# Fitting a minibinder to RimM

A phenylalanine sits on one strand of RimM, offering a flat, greasy ring with acidic, basic and other hydrophobic side chains nearby. The target is this ribosome maturation factor from Peptoniphilaceae, and the binder is a 65-residue design with two helices and a long tail.

Target sequence: MKKLSDFSIIGKIINTRGIKGELKVQPVNEDLARFYELESVFVGENLEEFEILKISDNNKFIFMSFRDYENINDVLHLKGENIYVHDTRRVELKENQFFVDDIIGSKVVNTENIVLGIIIDIIENPANDVYVLEDEKRVRSFIPAVKAFIKKVDTENKVIVIDPIEGMIN

Starting binder: SYEELLRQYKETKQKIKDEYESPDMSFDVLDELVDELSAITIKILGGKPYEPDDGIGHPRRRRRQ

Modelled complex:
């Protein structure tokens, strides 16, 4: 039995758009990326579950449609309802968590601003991930993704500052 | 000793490189080598147990529009 207290509101359905069941959603905050990690959502205080078919945004609102609800008449009753996710399925970036495409392709420098190479891959591991650095000669180094070595991740400029130990680089 | 830990680190790093660049790469072997490298790294850093904010979070994929 689902309890409302186990769920968190992430947005509100404020209108429909078009005739094919698309819904305009006002998110509760400016973090629109959280919606894109979801496979399904719950709507209304009855917590009816809907599988997300399509999703997009215009930087202010989320637009989504639900599998098997592809006509406006199927979704008119959802107008005004809150959208919920289960607390265990909340989508958020943890502190010191980054997107893959912000890491891969980043230029790597040491603490003296000397360019060491480019991140070309991430080896995922339960203990800690490993960034794969490739230098100008295509020689690869393997950097454990821990704060002792990774000093700054500048996603805007795609630069990673590291403080390596002896033998880590090449 | 620190010098022995550095030797173990360099040896394990080379094994990771060899496996990563192998045409027959095994993810299971790579995972075991990365686990070994992590254990050596903890010892090099003074044996401090991992704390929640010591690591860089596992990266997430961004959905494209």
């Amino acid at each position: 039995m689902k309890k409302l207290s186990d769920f968190s509101i992430i947005g509100k359905i404020i209108n429909t758009r078009g005739i094919k069941g698309e819904l305009k959603v006002q998110p509760v905050n400016e973090d629109l990326a959280r919606f894109y990690e979801l496979e399904s959502v719950f709507v209304g205080e009855n917590l009816e579950e809907f599988e997300i078919l399509k999703i997009s945004d215009n930087n202010k609102f989320i637009f989504m449609s639900f599998r098997d609800y592809e006509n406006i008449n199927d979704v008119l009753h959802l107008k005004g309802e809150n959208i919920y996710v289960h607390d265990t399925r909340r989508v958020e970036l943890k502190e010191n968590q980054f997107f893959v495409d912000d890491i891969i392709g980043s230029k790597v420098v040491n603490t003296e601003n000397i360019v060491l190479g480019i991140i070309i891959d991430i080896i995922e591991n339960p203990a800690n991930d490993v960034y794969v650095l490739e230098d100008e000669k295509r020689v690869r180094s393997f950097i454990p993704a821990v704060k002792a070595f990774i000093k700054k991740v500048d996603t805007e400029n795609k630069v990673i500052v590291i403080d390596p130990i002896e033998g880590m680089i090449n | 000793s620190y010098e022995e830990l550095l030797r173990q680190y360099k040896e394990t790093k080379q094994k990771i490189k060899d496996e990563y660049e192998s045409p027959d790469m095994s993810f299971d072997v790579l995972d075991e080598l990365v686990d070994e490298l992590s254990a050596i790294t903890i010892k090099i850093l003074g044996g401090k147990p991992y704390e929640p904010d010591d690591g860089i979070g596992h990266p997430r994929r961004r959905r494209r529009q």

The binder's helices lie against the region around the target's Phe142, while its tail runs beside the target strand carrying Phe98. Each step makes replacements in the current lead, the best design so far, and is compared with it. All structures and binding outcomes here are computational estimates, and none has been measured.

## Step 1: Ile16Tyr, Leu30Phe and Asp31Gly

Together, Ile16Tyr, Leu30Phe and Asp31Gly are expected to reduce affinity. In the starting binder, Ile16 rests on the target's Phe142, Leu30 touches its Ile123, and the backbone of Asp31 hydrogen-bonds to its Asn125. The variant cannot be placed reliably, so its contacts are unknown. Larger rings may crowd the interface, and glycine may loosen the second helix. The starting design stays.

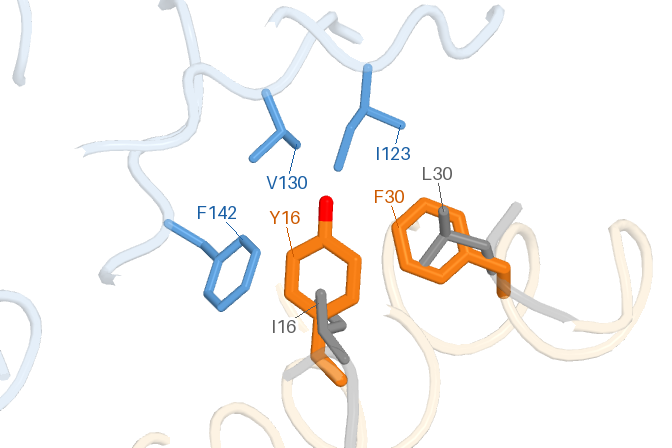
Ile16Tyr and Leu30Phe near Ile123, Val130 and Phe142, with old side chains gray, new ones orange and target residues blue. Dashes in these pictures mark polar contacts in a single prediction; only those that persist from model to model count as bonds in the text.

## Step 2: Asp35Glu and Arg63Tyr

With Asp35Glu and Arg63Tyr, the modelled interaction gets stronger. In the second helix, Glu35 gives up aspartate's hydrogen bond to the target's Asn125, and tail position 63 has no consistent partner before or after. Those contacts do not explain the gain, but the pose also shifts: the binder's Gly57 now pairs with the target's Phe98 backbone, while the binder's Arg60 lets go of it. Both replacements are carried forward.

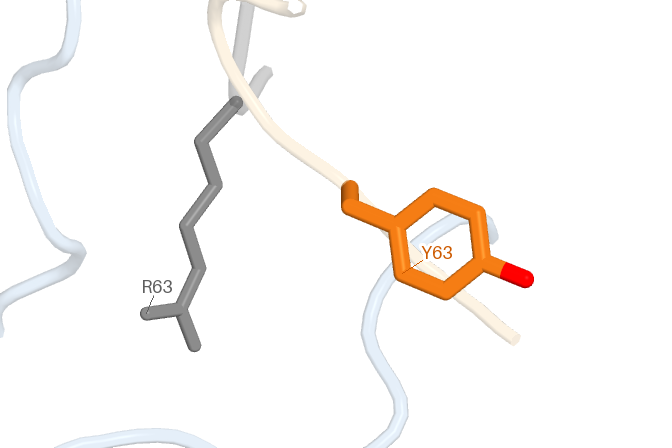
Arg63Tyr, with the old binder overlaid on the new pose and no target residue close enough to draw.

## Step 3: Glu21Gln, Leu45Ile and Arg61Lys

The combination of Glu21Gln, Leu45Ile and Arg61Lys is disfavored by the calculation. Neutral Gln21, in the first helix, cannot keep the salt bridge to the target's Arg140. Ile45 still touches the target's Phe149 but misses Ala148, and Lys61 loses arginine's salt bridge to the target's Asp102. Any of these losses could contribute, and the lead is unchanged.

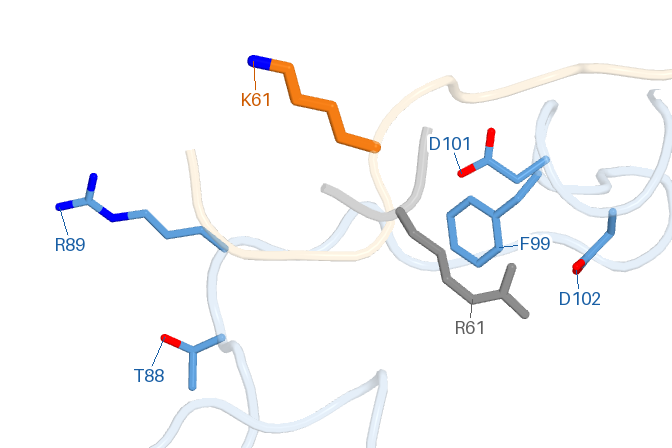
Arg61Lys beside the target's Phe99, Asp101 and Asp102.

## Step 4: Arg60Gly

Arg60Gly leaves predicted affinity about where it was. This tail arginine lies against the target's Val100 and forms a salt bridge with its Glu124. Glycine gives up both, and the binder's Pro59 loses a backbone hydrogen bond to Val100. The contacts do not explain why this costs so little. The lead keeps Arg60.

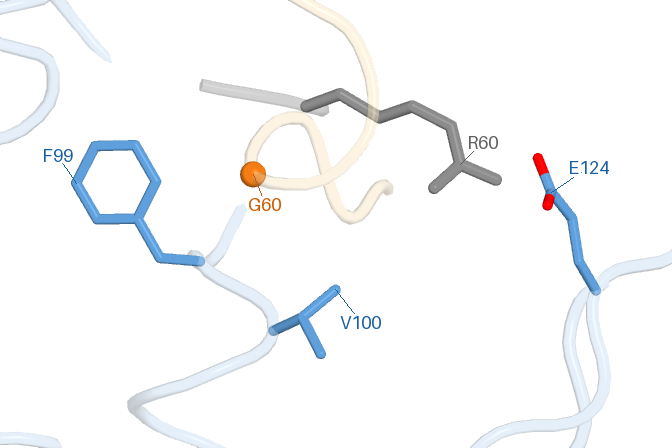
Arg60Gly near the target's Phe99, Val100 and Glu124.

## Step 5: Lys13Gln, Glu21Trp and Val34Asn

The modelled interaction gets much weaker with Lys13Gln, Glu21Trp and Val34Asn. In the lead, Lys13 contacts the target's Gly167, Met168 and Asn170, Glu21 pairs with its Arg140, and Val34 sits against its Asn125 and Val130. No dependable pose emerges for the variant. Removing a salt bridge while making a hydrophobic contact polar may be too much at once, and all three are dropped.

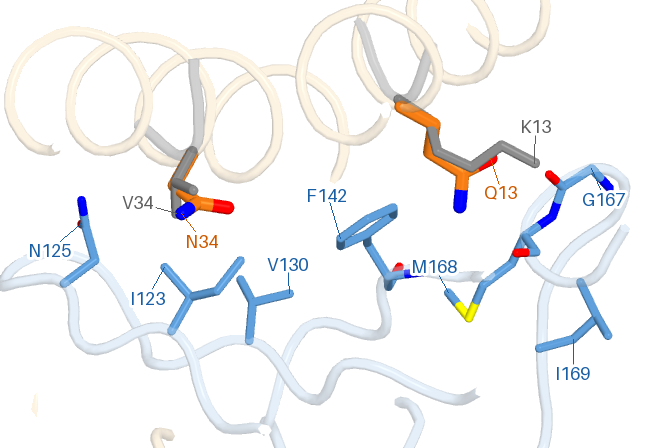
Lys13Gln and Val34Asn overlaid on the earlier pose, near the target's Asn125, Val130, Gly167 and Met168.

## Step 6: Lys17Met, Ile56Phe and Arg61Asn

Lys17Met, Ile56Phe and Arg61Asn together are expected to enhance affinity. Met17 touches the target's Phe142 just as lysine did, while Asn61 surrenders the salt bridge to the target's Asp102. In the tail, Phe56 keeps isoleucine's contacts with the target's Phe98, Ala145 and Ile150 and extends to Asn96, Val146 and Lys147. Fuller coverage of this largely hydrophobic patch is a plausible source of the gain, though it is not tested alone. All three join the lead.

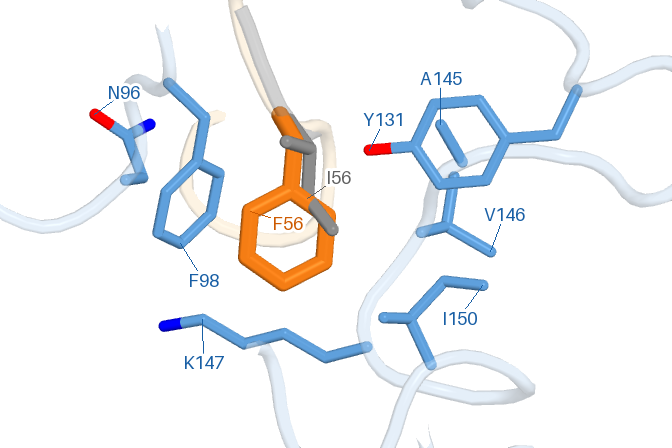
Ile56Phe among the target's Asn96, Phe98, Ala145, Val146, Lys147 and Ile150.

## Step 7: Tyr20Phe, Asp53Tyr and Arg60Lys

Predicted affinity falls with Tyr20Phe, Asp53Tyr and Arg60Lys. Lacking a hydroxyl, Phe20 in the first helix cannot hydrogen-bond to the target's Asp121. It stays on Ile123 and Phe142 but leaves Val132 and Arg140. In the tail, Tyr53 loses a backbone hydrogen bond to the target's Lys147, while Lys60 preserves the salt bridge to its Glu124. The missing hydroxyl is a reasonable suspect, and the variant is set aside.

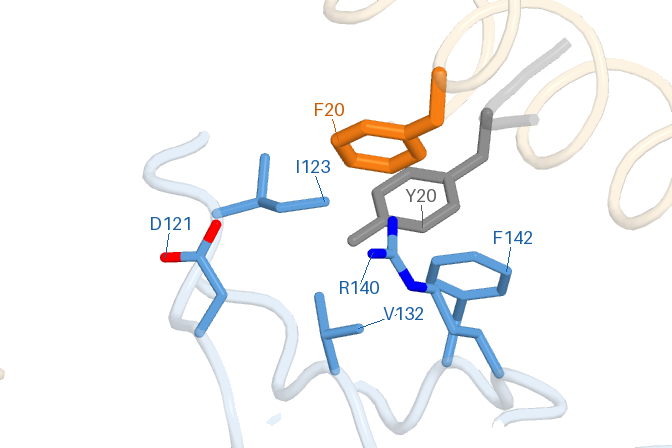
Tyr20Phe facing the target's Asp121, Ile123, Val132, Arg140 and Phe142.

## Step 8: Tyr9Phe, His58Thr and Pro59Glu

The calculation disfavors Tyr9Phe, His58Thr and Pro59Glu as a set. Phe9, in the first helix, stays on the target's Ile165 and Met168 but leaves Gly167. In the binder's short strand, Glu59 adds backbone pairing with the target's Phe98, as proline's missing amide hydrogen might lead one to expect. Thr58 keeps a hydrogen bond to the target's Asp129 but loses histidine's contact with Tyr131, perhaps because it is too short. None is kept.

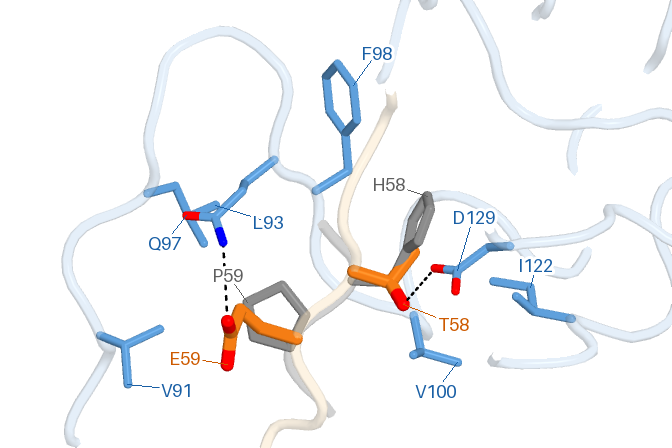
Pro59Glu and His58Thr near the target's Gln97, Phe98, Val100, Ile122 and Asp129, with the old binder overlaid on the new pose.

## Step 9: Tyr63Arg

Restoring the original residue with Tyr63Arg is expected to reduce affinity. In the current lead, Tyr63 has settled against the target's Arg89 and Arg90, hydrogen-bonding to the latter, whereas arginine only grazes Arg90. An aromatic ring probably suits this basic loop better than another positive charge does. Tyr63 stays.

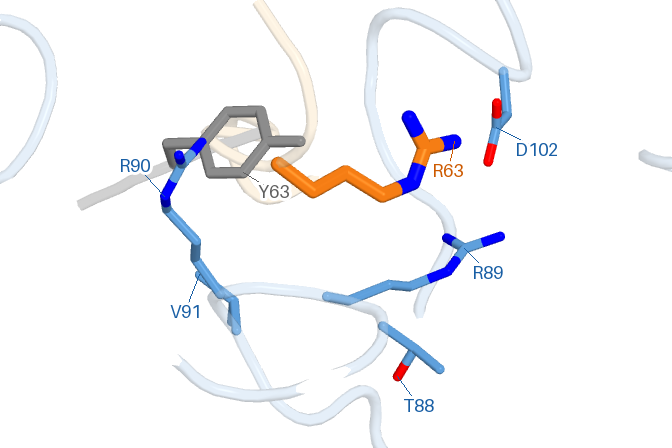
Tyr63Arg beside the target's Thr88, Arg89, Arg90 and Val91.

## Step 10: Tyr9Phe, Tyr50Phe and Pro59Glu

Tyr9Phe, Tyr50Phe and Pro59Glu make the modelled interaction stronger. Phe9 again rests on the target's Ile165 and Met168, and Phe50 keeps tyrosine's contact with its Val146. Glu59 pairs with the target's backbone at Phe98 as well as Val100. Step 8 shared two of these replacements, so the different outcome points to keeping His58, adding Phe50, or both. All three are adopted.

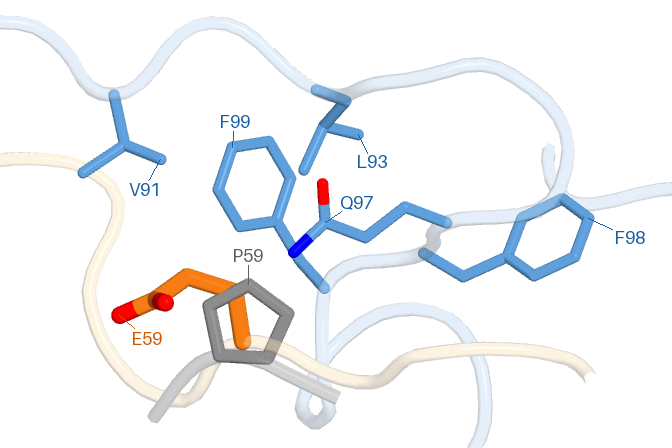
Pro59Glu alongside the target's Val91, Leu93, Gln97, Phe98 and Phe99.

## Step 11: Met17Lys

Met17Lys, a return to the starting residue, is favored by the calculation. Both side chains touch the target's Phe142, so the contact itself does not explain the preference, although the binder's Lys13 now settles against Phe142 and Met168. The result suggests that methionine was not behind the gain in step 6. Lys17 is carried forward.

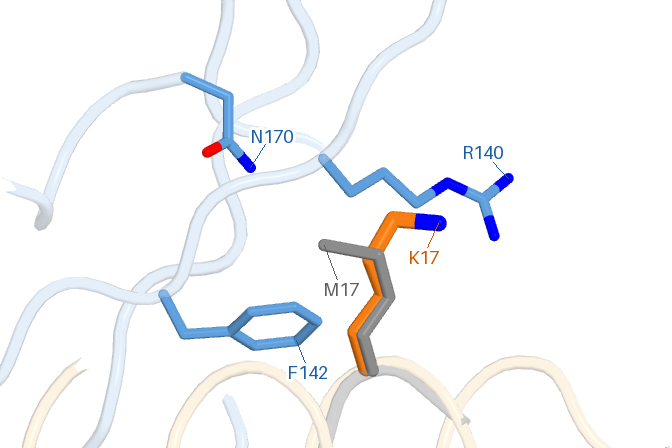
Met17Lys near the target's Arg140, Phe142 and Asn170.

## Step 12: Lys13Leu

Lys13Leu is expected to enhance affinity. Leucine keeps the contact with the target's Phe142 while giving up Met168 and a hydrogen bond to the Gly167 backbone. Elsewhere, the binder's Leu37 reaches the target's Pro144, and its Leu45 leaves Phe149. A nonpolar side chain may fit here better than a polar one, which costs more to strip of water. Leu13 enters the lead.

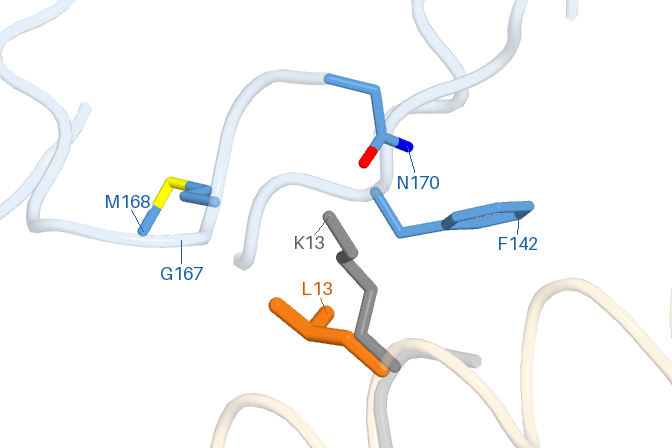
Lys13Leu near the target's Phe142, Gly167, Met168 and Asn170.

## Step 13: Glu59Gln

The modelled interaction hardly changes with Glu59Gln. Glutamine touches the same target residues, Val91 and Phe99, and keeps the backbone pairing with Phe98 and Val100. Charge seems to matter little at this strand position. Glu59 remains.

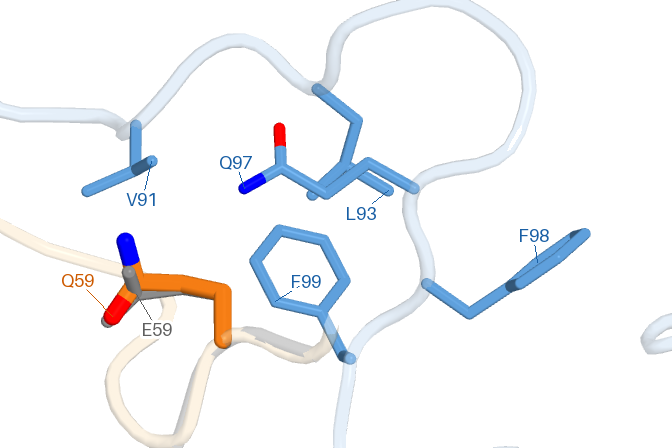
Glu59Gln alongside the target's Val91, Phe98 and Phe99.

## Step 14: Arg62His

For Arg62His, the calculation shows no real preference. This tail arginine forms a salt bridge with the target's Asp102 but also sits near its like-charged Arg90. Histidine trades both for a hydrogen bond to Asp101, keeping the Phe99 contact and the backbone pairing with Val91. The gains and losses may cancel, and the lead retains Arg62.

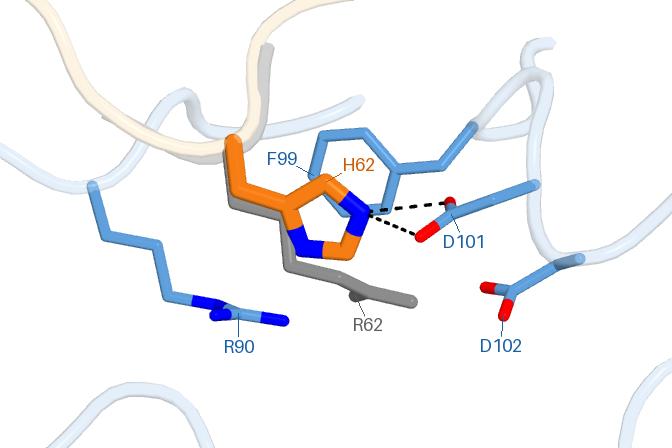
Arg62His among the target's Arg90, Phe99, Asp101 and Asp102.

## Step 15: Arg62Tyr and Tyr63Lys

Arg62Tyr with Tyr63Lys weakens the modelled interaction. Tyr62 abandons the target's Val91, Phe99 and Asp102 for its Arg34 and Val85, and Lys63 leaves the target's Arg89 and Arg90. The binder's Arg64 also loses its hydrogen bonds to that loop. This echoes step 9, where position 63 was also positively charged, though Tyr62 may share the blame. Neither is kept.

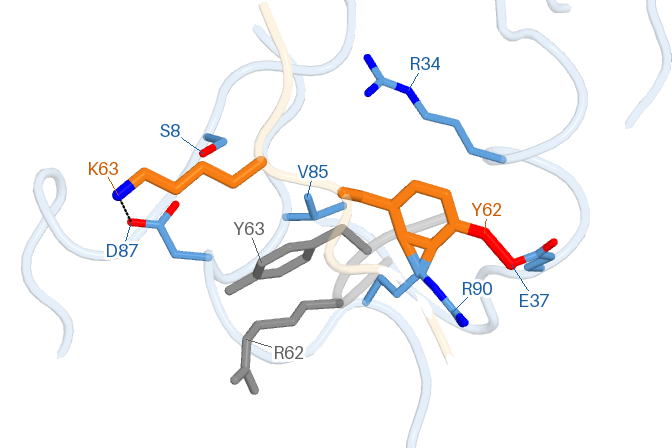
Arg62Tyr and Tyr63Lys near the target's Arg34, Val85, Asp87 and Arg90, with the old binder overlaid on the new pose.

## Step 16: Arg60Gly

In the current lead, Arg60Gly is expected to reduce affinity. As in step 4, the salt bridge to the target's Glu124 disappears. This time the binder's Glu59 and Arg62 also lose hold of the target's Val91, and Arg62 parts from Asp102. Glycine's flexibility may cost more now that position 59 is no longer a rigid proline. Arg60 stays.

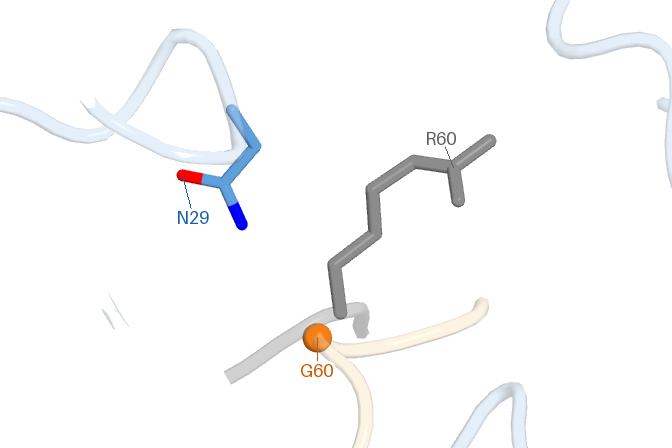
Arg60Gly near the target's Asn29, with the old binder overlaid on the new pose.

## What RimM wants from a binder

The best design is the lead from step 12, carrying Tyr9Phe, Lys13Leu, Asp35Glu, Tyr50Phe, Ile56Phe, Pro59Glu, Arg61Asn and Arg63Tyr. Its interface is modelled with confidence, and its predicted binding is far stronger than the starting design's.

Final binder: SYEELLRQFKETLQKIKDEYESPDMSFDVLDELVEELSAITIKILGGKPFEPDDGFGHERNRYRQ

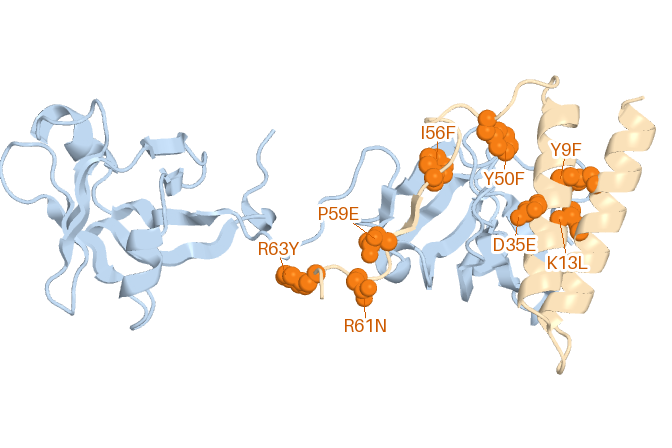
The final complex, with the target pale blue, the binder pale orange and side chains that differ from the start as orange spheres.

On the helices, the predictions favor surrounding the target's Phe142 with the binder's Leu13, Ile16, Lys17 and Tyr20. Leucine at 13 and lysine at 17 each win a direct comparison. Evidence from grouped replacements supports keeping Tyr20's hydroxyl for the target's Asp121, an acid at 21 for its Arg140, and aliphatic side chains at 16, 30 and 34.

In the tail, the favored design lays Phe56 on the patch around the target's Phe98 and Ile150, with His58 reaching its Asp129 and Tyr131. Position 59 pairs through its backbone and accepts glutamate or glutamine, while position 62 accepts arginine or histidine. The predictions favor tyrosine at 63 against the target's Arg89 and Arg90. They argue against a positive charge there, and against glycine at 60 in the final design's tail.